An exposed tyrosine on a β-strand marks this site on the target, a restriction endonuclease from Vibrio. The binder is a 70-residue miniprotein. All structures and outcomes here are computed predictions, not laboratory measurements.

Target: MGFSNVNGISPKEFELMVKAWFTEAGQGLTAFDAKHREKLRGSDGEYEIDVFISYEAIGLKIDVIVECKKYNYPIGRDLVQVLKSKKDSLGSNKAVLFSTSRFQSGAIEYAAKNGIALIQVVDGKVIYIQNSLFHRREFPQEIEKYAGLFWGNNVDGKLLFPLAVSTNRTFCLSSYLGL

Starting binder: SDELQIIFLPDDDPDYVTGYVNVVKEDKVIYALARKIPASDLDDEDEVEEAMEKLLEDFEEEYADEEFDL

Computed backbone of the complex, before any changes:
């Protein structure tokens, strides 16, 4: 059984899918906007951001920079450090790294300590959702084509557990954005 | 009610897959377990289902004294 990268979408298609996920998640937010490949001027130069999100919450302008990496190798700390540097230069409120490949443990630790969200996109068939531990045999609930795994959850001091989210009713992007 | 998630992901060692069992409440993982599973034990649907059952047994043993709302 193949538990590997999302295959069959281009880097551009991946970026647009992520933009669409944020657009759906942000439907309750004031002045919500999402832009693809937005050029922004920071303190030390100009950056092109794969997906740039802006909205208003409690009278404040909030922005999120999103980078999408469709690589055939694990995401190391270096790539998270680059995103952290862009976040600081742009003065952005939030930063998220989306990847089709897994995150190395050092990347997860760095991101958690530096306020960078890490989301791995996977084929939904690797995720099984059940509502009982004790039924004899219970098949998983509906499996989506693609799903997000949020990394960096703290479970009794442990950070290396993925949180899978459903795109049907509650997607953690809405919660991440503050809804 | 709480949600149970089982997730299979490639391990750093290609001979293995890591199986996760998580109890999720309000978008947070509140209980979790991870086990390495030989990749050869996940070749078909019957083997995957058997692996899930074993993971759940391990999870129940690990959290035998905890209360779940599933």

Each mutant is built on the incumbent, the best design so far, and its swaps carry forward only if it ranks better. Residues numbered above 100 are the target's; the rest are the binder's unless stated.

What happens with glutamate in place of Ile6, tyrosine in place of Ile7, asparagine in place of Asp27 and glycine in place of Glu60? Ile6 pairs backbones with Tyr128, Ile7 rests against Ile127, Leu149 and Pro162, Asp27 grazes Leu163, and Glu60 meets Leu133.

Result: The mutant ranks far worse. It cannot be placed reliably, perhaps because tyrosine crowds Ile7's hydrophobic seat.

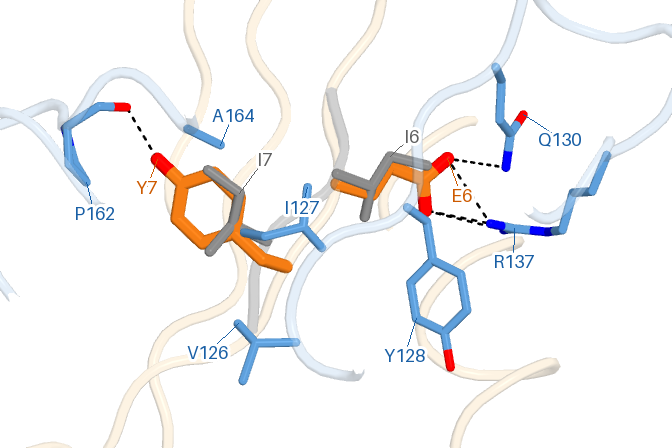
Tyrosine in place of Ile7 and glutamate in place of Ile6 (old gray, new orange), near the target's Ile127 and Tyr128 (blue). Dashes in these pictures mark polar contacts in a single prediction; the discussion ignores those that don't recur across predictions.

What about lysine in place of Leu4, glutamine in place of Asn22, alanine in place of Glu49 and lysine in place of Leu56? Leu4 contacts Gln130 and Leu133, Asn22 hydrogen-bonds to Pro162's backbone, and the others skim the target.

Result: Predicted affinity is essentially unchanged. Lys4 keeps leucine's contacts, probably through its long hydrocarbon stem. Gln22 retains the hydrogen bond, Ala49 meets Arg137, and Lys56 bonds to His135's backbone.

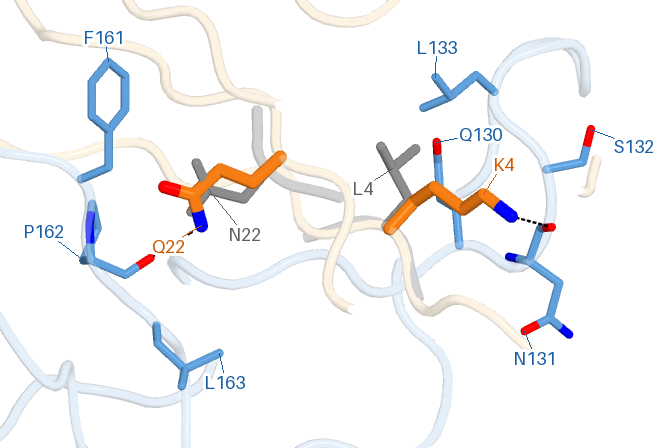
Lysine in place of Leu4 and glutamine in place of Asn22, near Leu133 and Pro162.

What follows from isoleucine in place of Asn22, glycine in place of Ala32, leucine in place of Glu60 and proline in place of Ala64? The first three touch Pro162, Phe161 and Leu133 respectively; Ala64 has no lasting contact.

Result: This mutant is superior by the score and becomes the incumbent. Ile22 trades a hydrogen bond for packing against Pro162, whose nonpolar ring may suit it. Positions 32 and 60 loosen their contacts, while Tyr20 gains Trp151. No single swap can be credited.

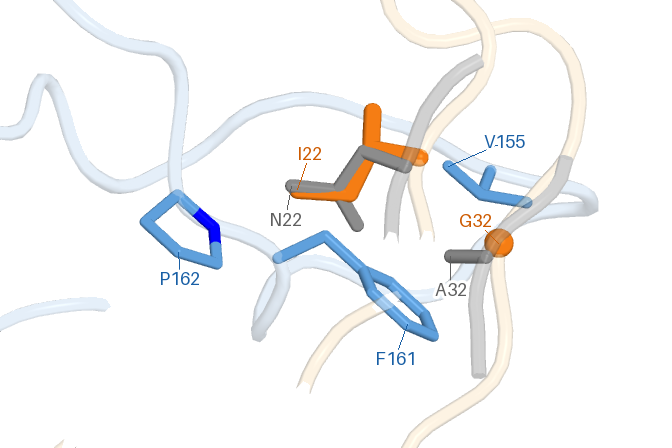
Isoleucine in place of Asn22 and glycine in place of Ala32, near Phe161 and Pro162.

How does the binder fare with glutamine in place of Leu4, leucine in place of Ile30 and isoleucine in place of Leu33? Leu4 lies against Leu133, while the third-strand pair brush Val155 and Phe161.

Result: Predicted affinity falls. Gln4 keeps the backbone pairing with Gln130 but loses Leu133, plausibly because an amide makes a poor partner for leucine.

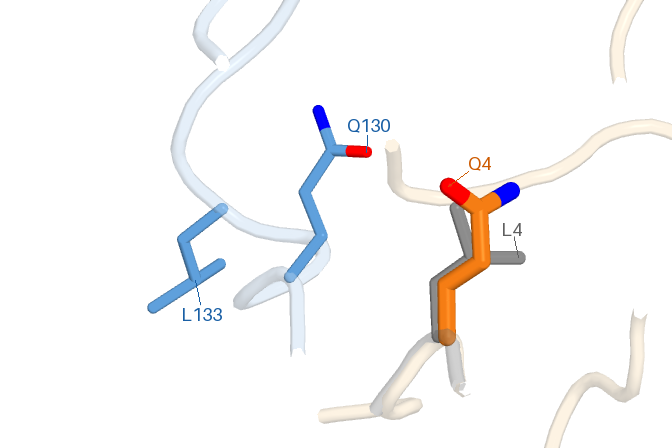
Glutamine in place of Leu4, near Gln130 and Leu133.

What comes of leucine in place of Gln5 and glutamate in place of both Asp27 and Leu56? Gln5 touches Ile129 and hydrogen-bonds to Ala164's backbone, Asp27 meets Phe171, and Leu56 grazes Leu133.

Result: It ranks worse. Glu56 adds hydrogen bonds to Gln130 and Phe134, but leucine cannot supply Gln5's bond, Ile7 loses Pro162, and Leu9 loses Trp151. These first-strand losses may outweigh the helix's gains.

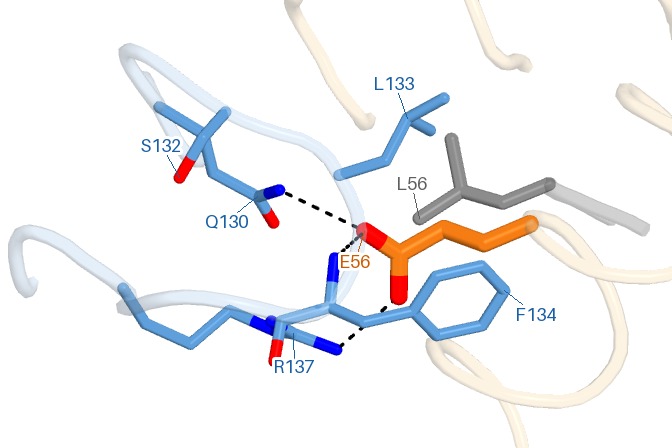
Glutamate in place of Leu56, near Gln130 and Phe134.

What about aspartate in place of Leu4, arginine in place of Leu33 and asparagine in place of Ala34? Leu4 contacts Gln130 and Leu133; the others skim Phe161.

Result: Predicted affinity falls sharply. Asp4 keeps its partners, but Ile7, Val24 and Leu70 lose hydrophobic contacts. Unlike lysine, aspartate holds its charge near the backbone, which may be costly beside Leu133.

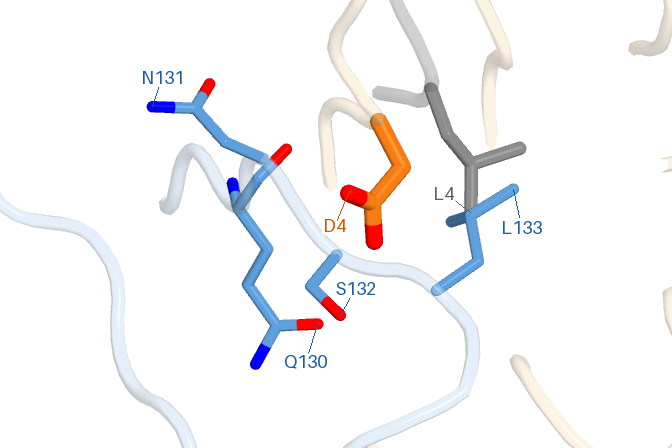
Aspartate in place of Leu4, near Gln130 and Leu133.

What happens with leucine in place of Ile7, phenylalanine in place of Pro10, tyrosine in place of Leu33 and isoleucine in place of Ala34? Ile7 occupies its hydrophobic seat, Pro10 meets the target's Phe3, and the others brush Phe161.

Result: The mutant is far inferior by the score. Leu7 and Phe10 keep the old partners, yet Tyr20 loses Trp151 and Val24 loses Leu163. Altered side-chain shapes may shift the sheet.

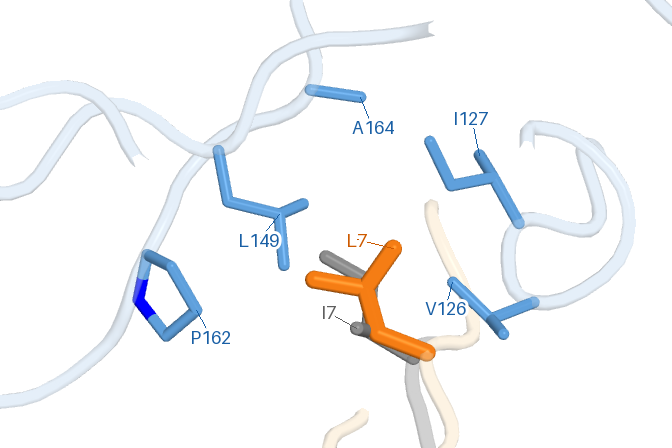
Leucine in place of Ile7, near Ile127, Leu149 and Pro162.

What follows from tyrosine in place of Leu4, methionine in place of Ile7, isoleucine in place of Tyr20 and valine in place of Gly32? Leu4 and Ile7 sit as before, Tyr20 spans Trp151, Phe161 and Pro162, and Gly32 grazes Phe161.

Result: It ranks worse. Tyr4, Met7 and Val32 broaden their contacts, but Ile20 reaches only Pro162. Losing the packing between aromatic rings is a plausible cause.

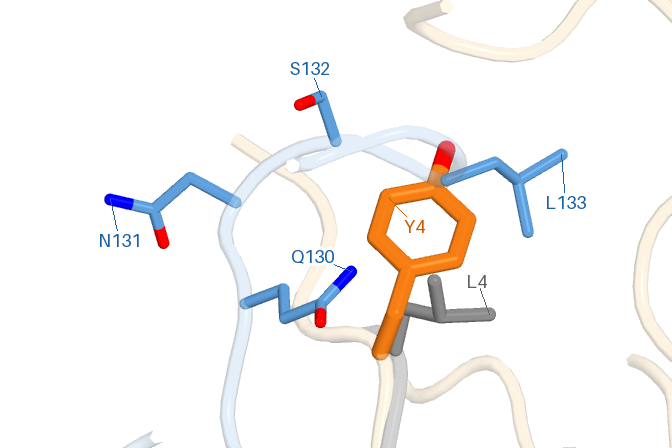
Tyrosine in place of Leu4, near Gln130 and Leu133.

What if charges are conserved, with aspartate in place of both Glu3 and Glu49, and glutamate in place of Asp27? Glu3 and Glu49 form salt bridges with Arg169 and Arg136 respectively; Asp27 touches Phe171.

Result: Predicted affinity falls steeply. Both bridges vanish, probably because aspartate is one carbon shorter. Glu27 leaves Phe171 to hydrogen-bond with Ser175.

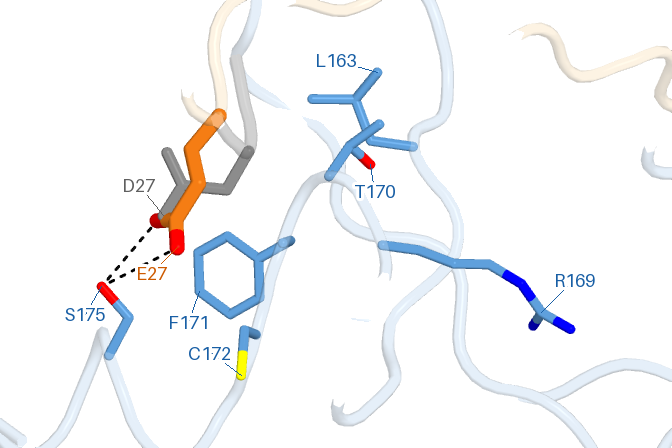
Glutamate in place of Asp27, near Phe171 and Ser175.

What comes of glycine in place of Glu3, histidine in place of Phe8, asparagine in place of Pro10 and tyrosine in place of Asp27? The originals contact the target's Arg169, Tyr128, Phe3 and Phe171 respectively.

Result: The mutant ranks far worse, and no dependable complex emerges. Removing a salt bridge and making the first strand more polar may undermine docking.

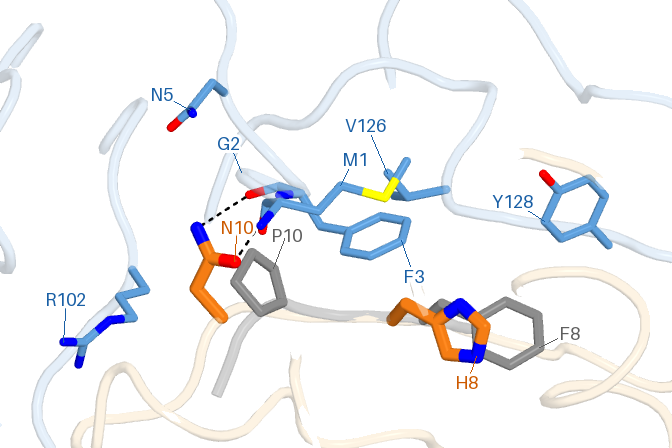
Histidine in place of Phe8 and asparagine in place of Pro10, near the target's Phe3 and Tyr128.

What about tyrosine in place of both Gln5 and Asp12, threonine in place of Ile7 and arginine in place of Leu70? Gln5 bonds to Ala164, Asp12 pairs with Arg102, Ile7 meets Leu149, and Leu70 touches Leu133.

Result: By the score it is far inferior. Its position on the target is uncertain; plausibly, polar anchors and hydrophobic packing suffer together.

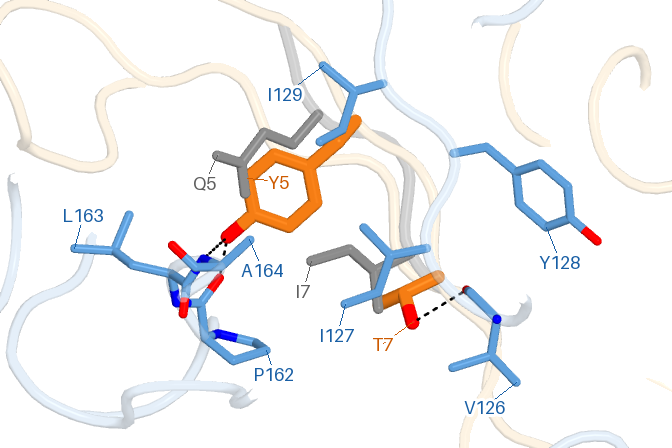
Tyrosine in place of Gln5 and threonine in place of Ile7, near Ile127 and Ala164.

How does the binder fare with aspartate in place of Pro10, glutamate in place of Asp12, valine in place of Ile22 and asparagine in place of Glu49? Their respective target partners are Phe3, Arg102, Pro162 and Arg136.

Result: Predicted affinity falls. Asp10 adds hydrogen bonds and Glu12 keeps its salt bridge, but Val22 shifts to Phe161 and Asn49 loses Arg136. The new bonds may not repay those losses.

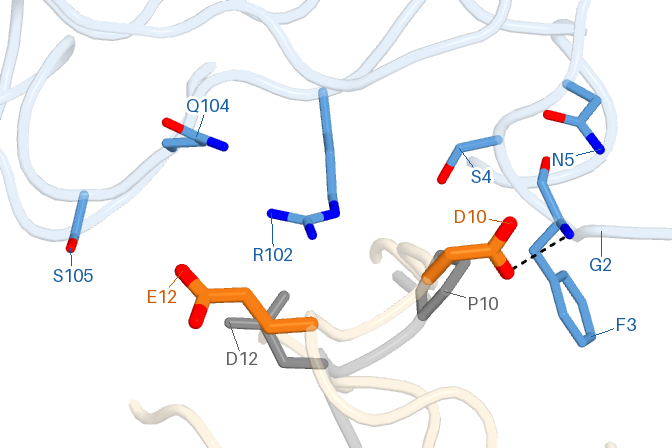
Aspartate in place of Pro10 and glutamate in place of Asp12, near the target's Phe3 and Arg102.

What happens with methionine in place of Ile7, glutamate in place of Asp12, isoleucine in place of Gly32 and asparagine in place of Met52? Ile7 meets Leu149, Asp12 pairs with Arg102, Gly32 skims Phe161, and Met52 lies against Tyr128.

Result: It ranks far worse, with no trustworthy placement. Earlier mutants dock with Met7 or Glu12, so suspicion falls on bulk at 32 or polarity beside Tyr128.

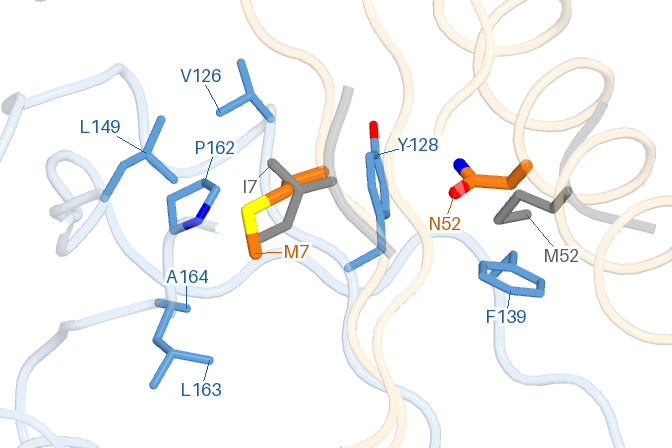
Methionine in place of Ile7 and asparagine in place of Met52, near Tyr128 and Leu149.

What follows from valine in place of Ile30, aspartate in place of Glu47 and leucine in place of Phe59? Ile30 grazes Val155; the two helix residues have no lasting target contact.

Result: Predicted affinity rises, making this the incumbent. The new residues add no contacts and Val24 loses Leu163, so the interface does not explain the gain.

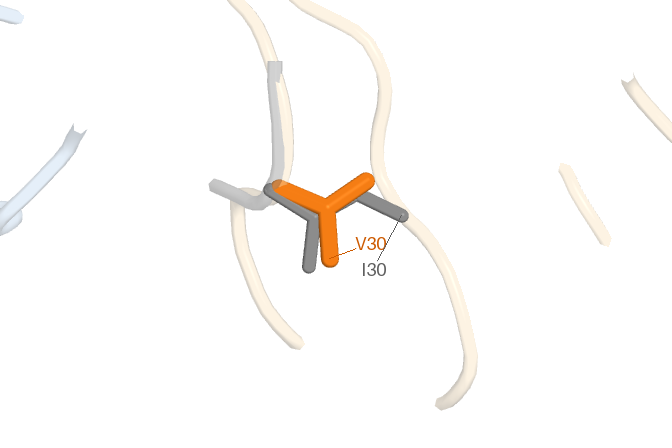
Valine in place of Ile30, with no target residue close enough to draw.

What comes of isoleucine in place of Leu4, tyrosine in place of Ile6, methionine in place of Asp27 and phenylalanine in place of Leu70? Leu4 touches Gln130, Ile6 only pairs backbones with Tyr128, Asp27 meets Phe171, and Leu70 meets Leu133.

Result: The mutant ranks better and takes over. Tyr6 lies against Tyr128 and hydrogen-bonds to Gln130. Ile4, Leu56 and Phe70 gather around Leu133, and Met27 offers Phe171 a nonpolar partner. Fuller packing probably helps, though the swaps' shares cannot be separated.

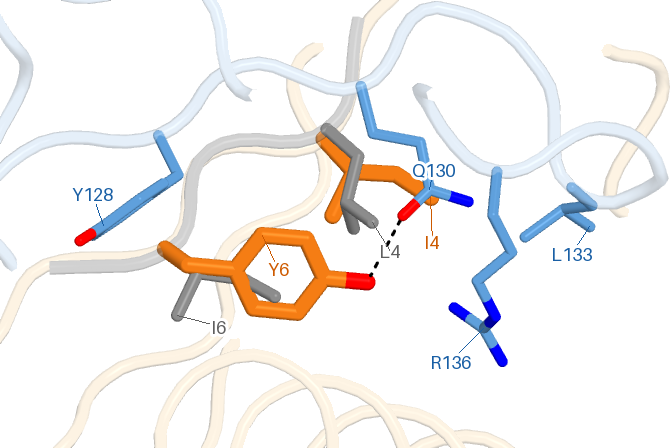
Tyrosine in place of Ile6 and isoleucine in place of Leu4, near Tyr128, Gln130 and Leu133.

That mutant is the overall best, ranking far better than the start: SDEIQYIFLPDDDPDYVTGYVIVVKEMKVVYGLARKIPASDLDDEDDVEEAMEKLLEDLLEEYPDEEFDF

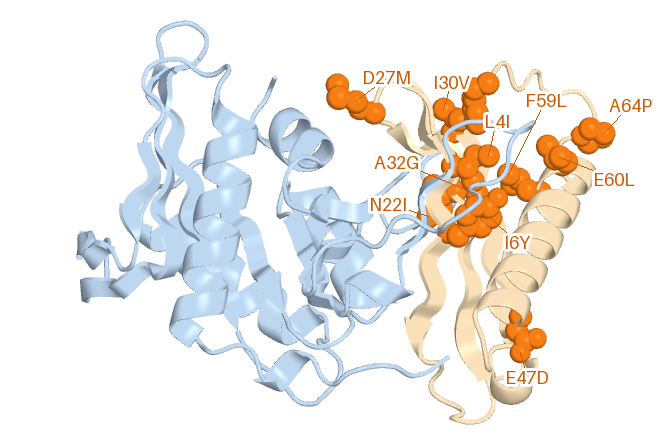
The final complex, with the target pale blue, the binder pale orange and changed side chains as orange spheres.

What does this target want? The predictions favor a binder strand that pairs with Val126, Tyr128 and Gln130. It carries an aliphatic residue at 4, hydrogen-bonding glutamine at 5, aromatics at 6 and 8, isoleucine at 7 and proline at 10. Around it, they favor Tyr20 against Trp151 and Phe161, and nonpolar side chains at 22, 27, 52 and 70, facing Pro162, Phe171, Tyr128 and Leu133. Acids at 3, 12 and 49 need enough reach for the target's arginines.

Because swaps come in groups, the warnings are inferences: avoid replacing Ile7, placing aspartate or glutamine at 4, shortening salt-bridging glutamates, or trading the strand's hydrophobic packing for peripheral hydrogen bonds.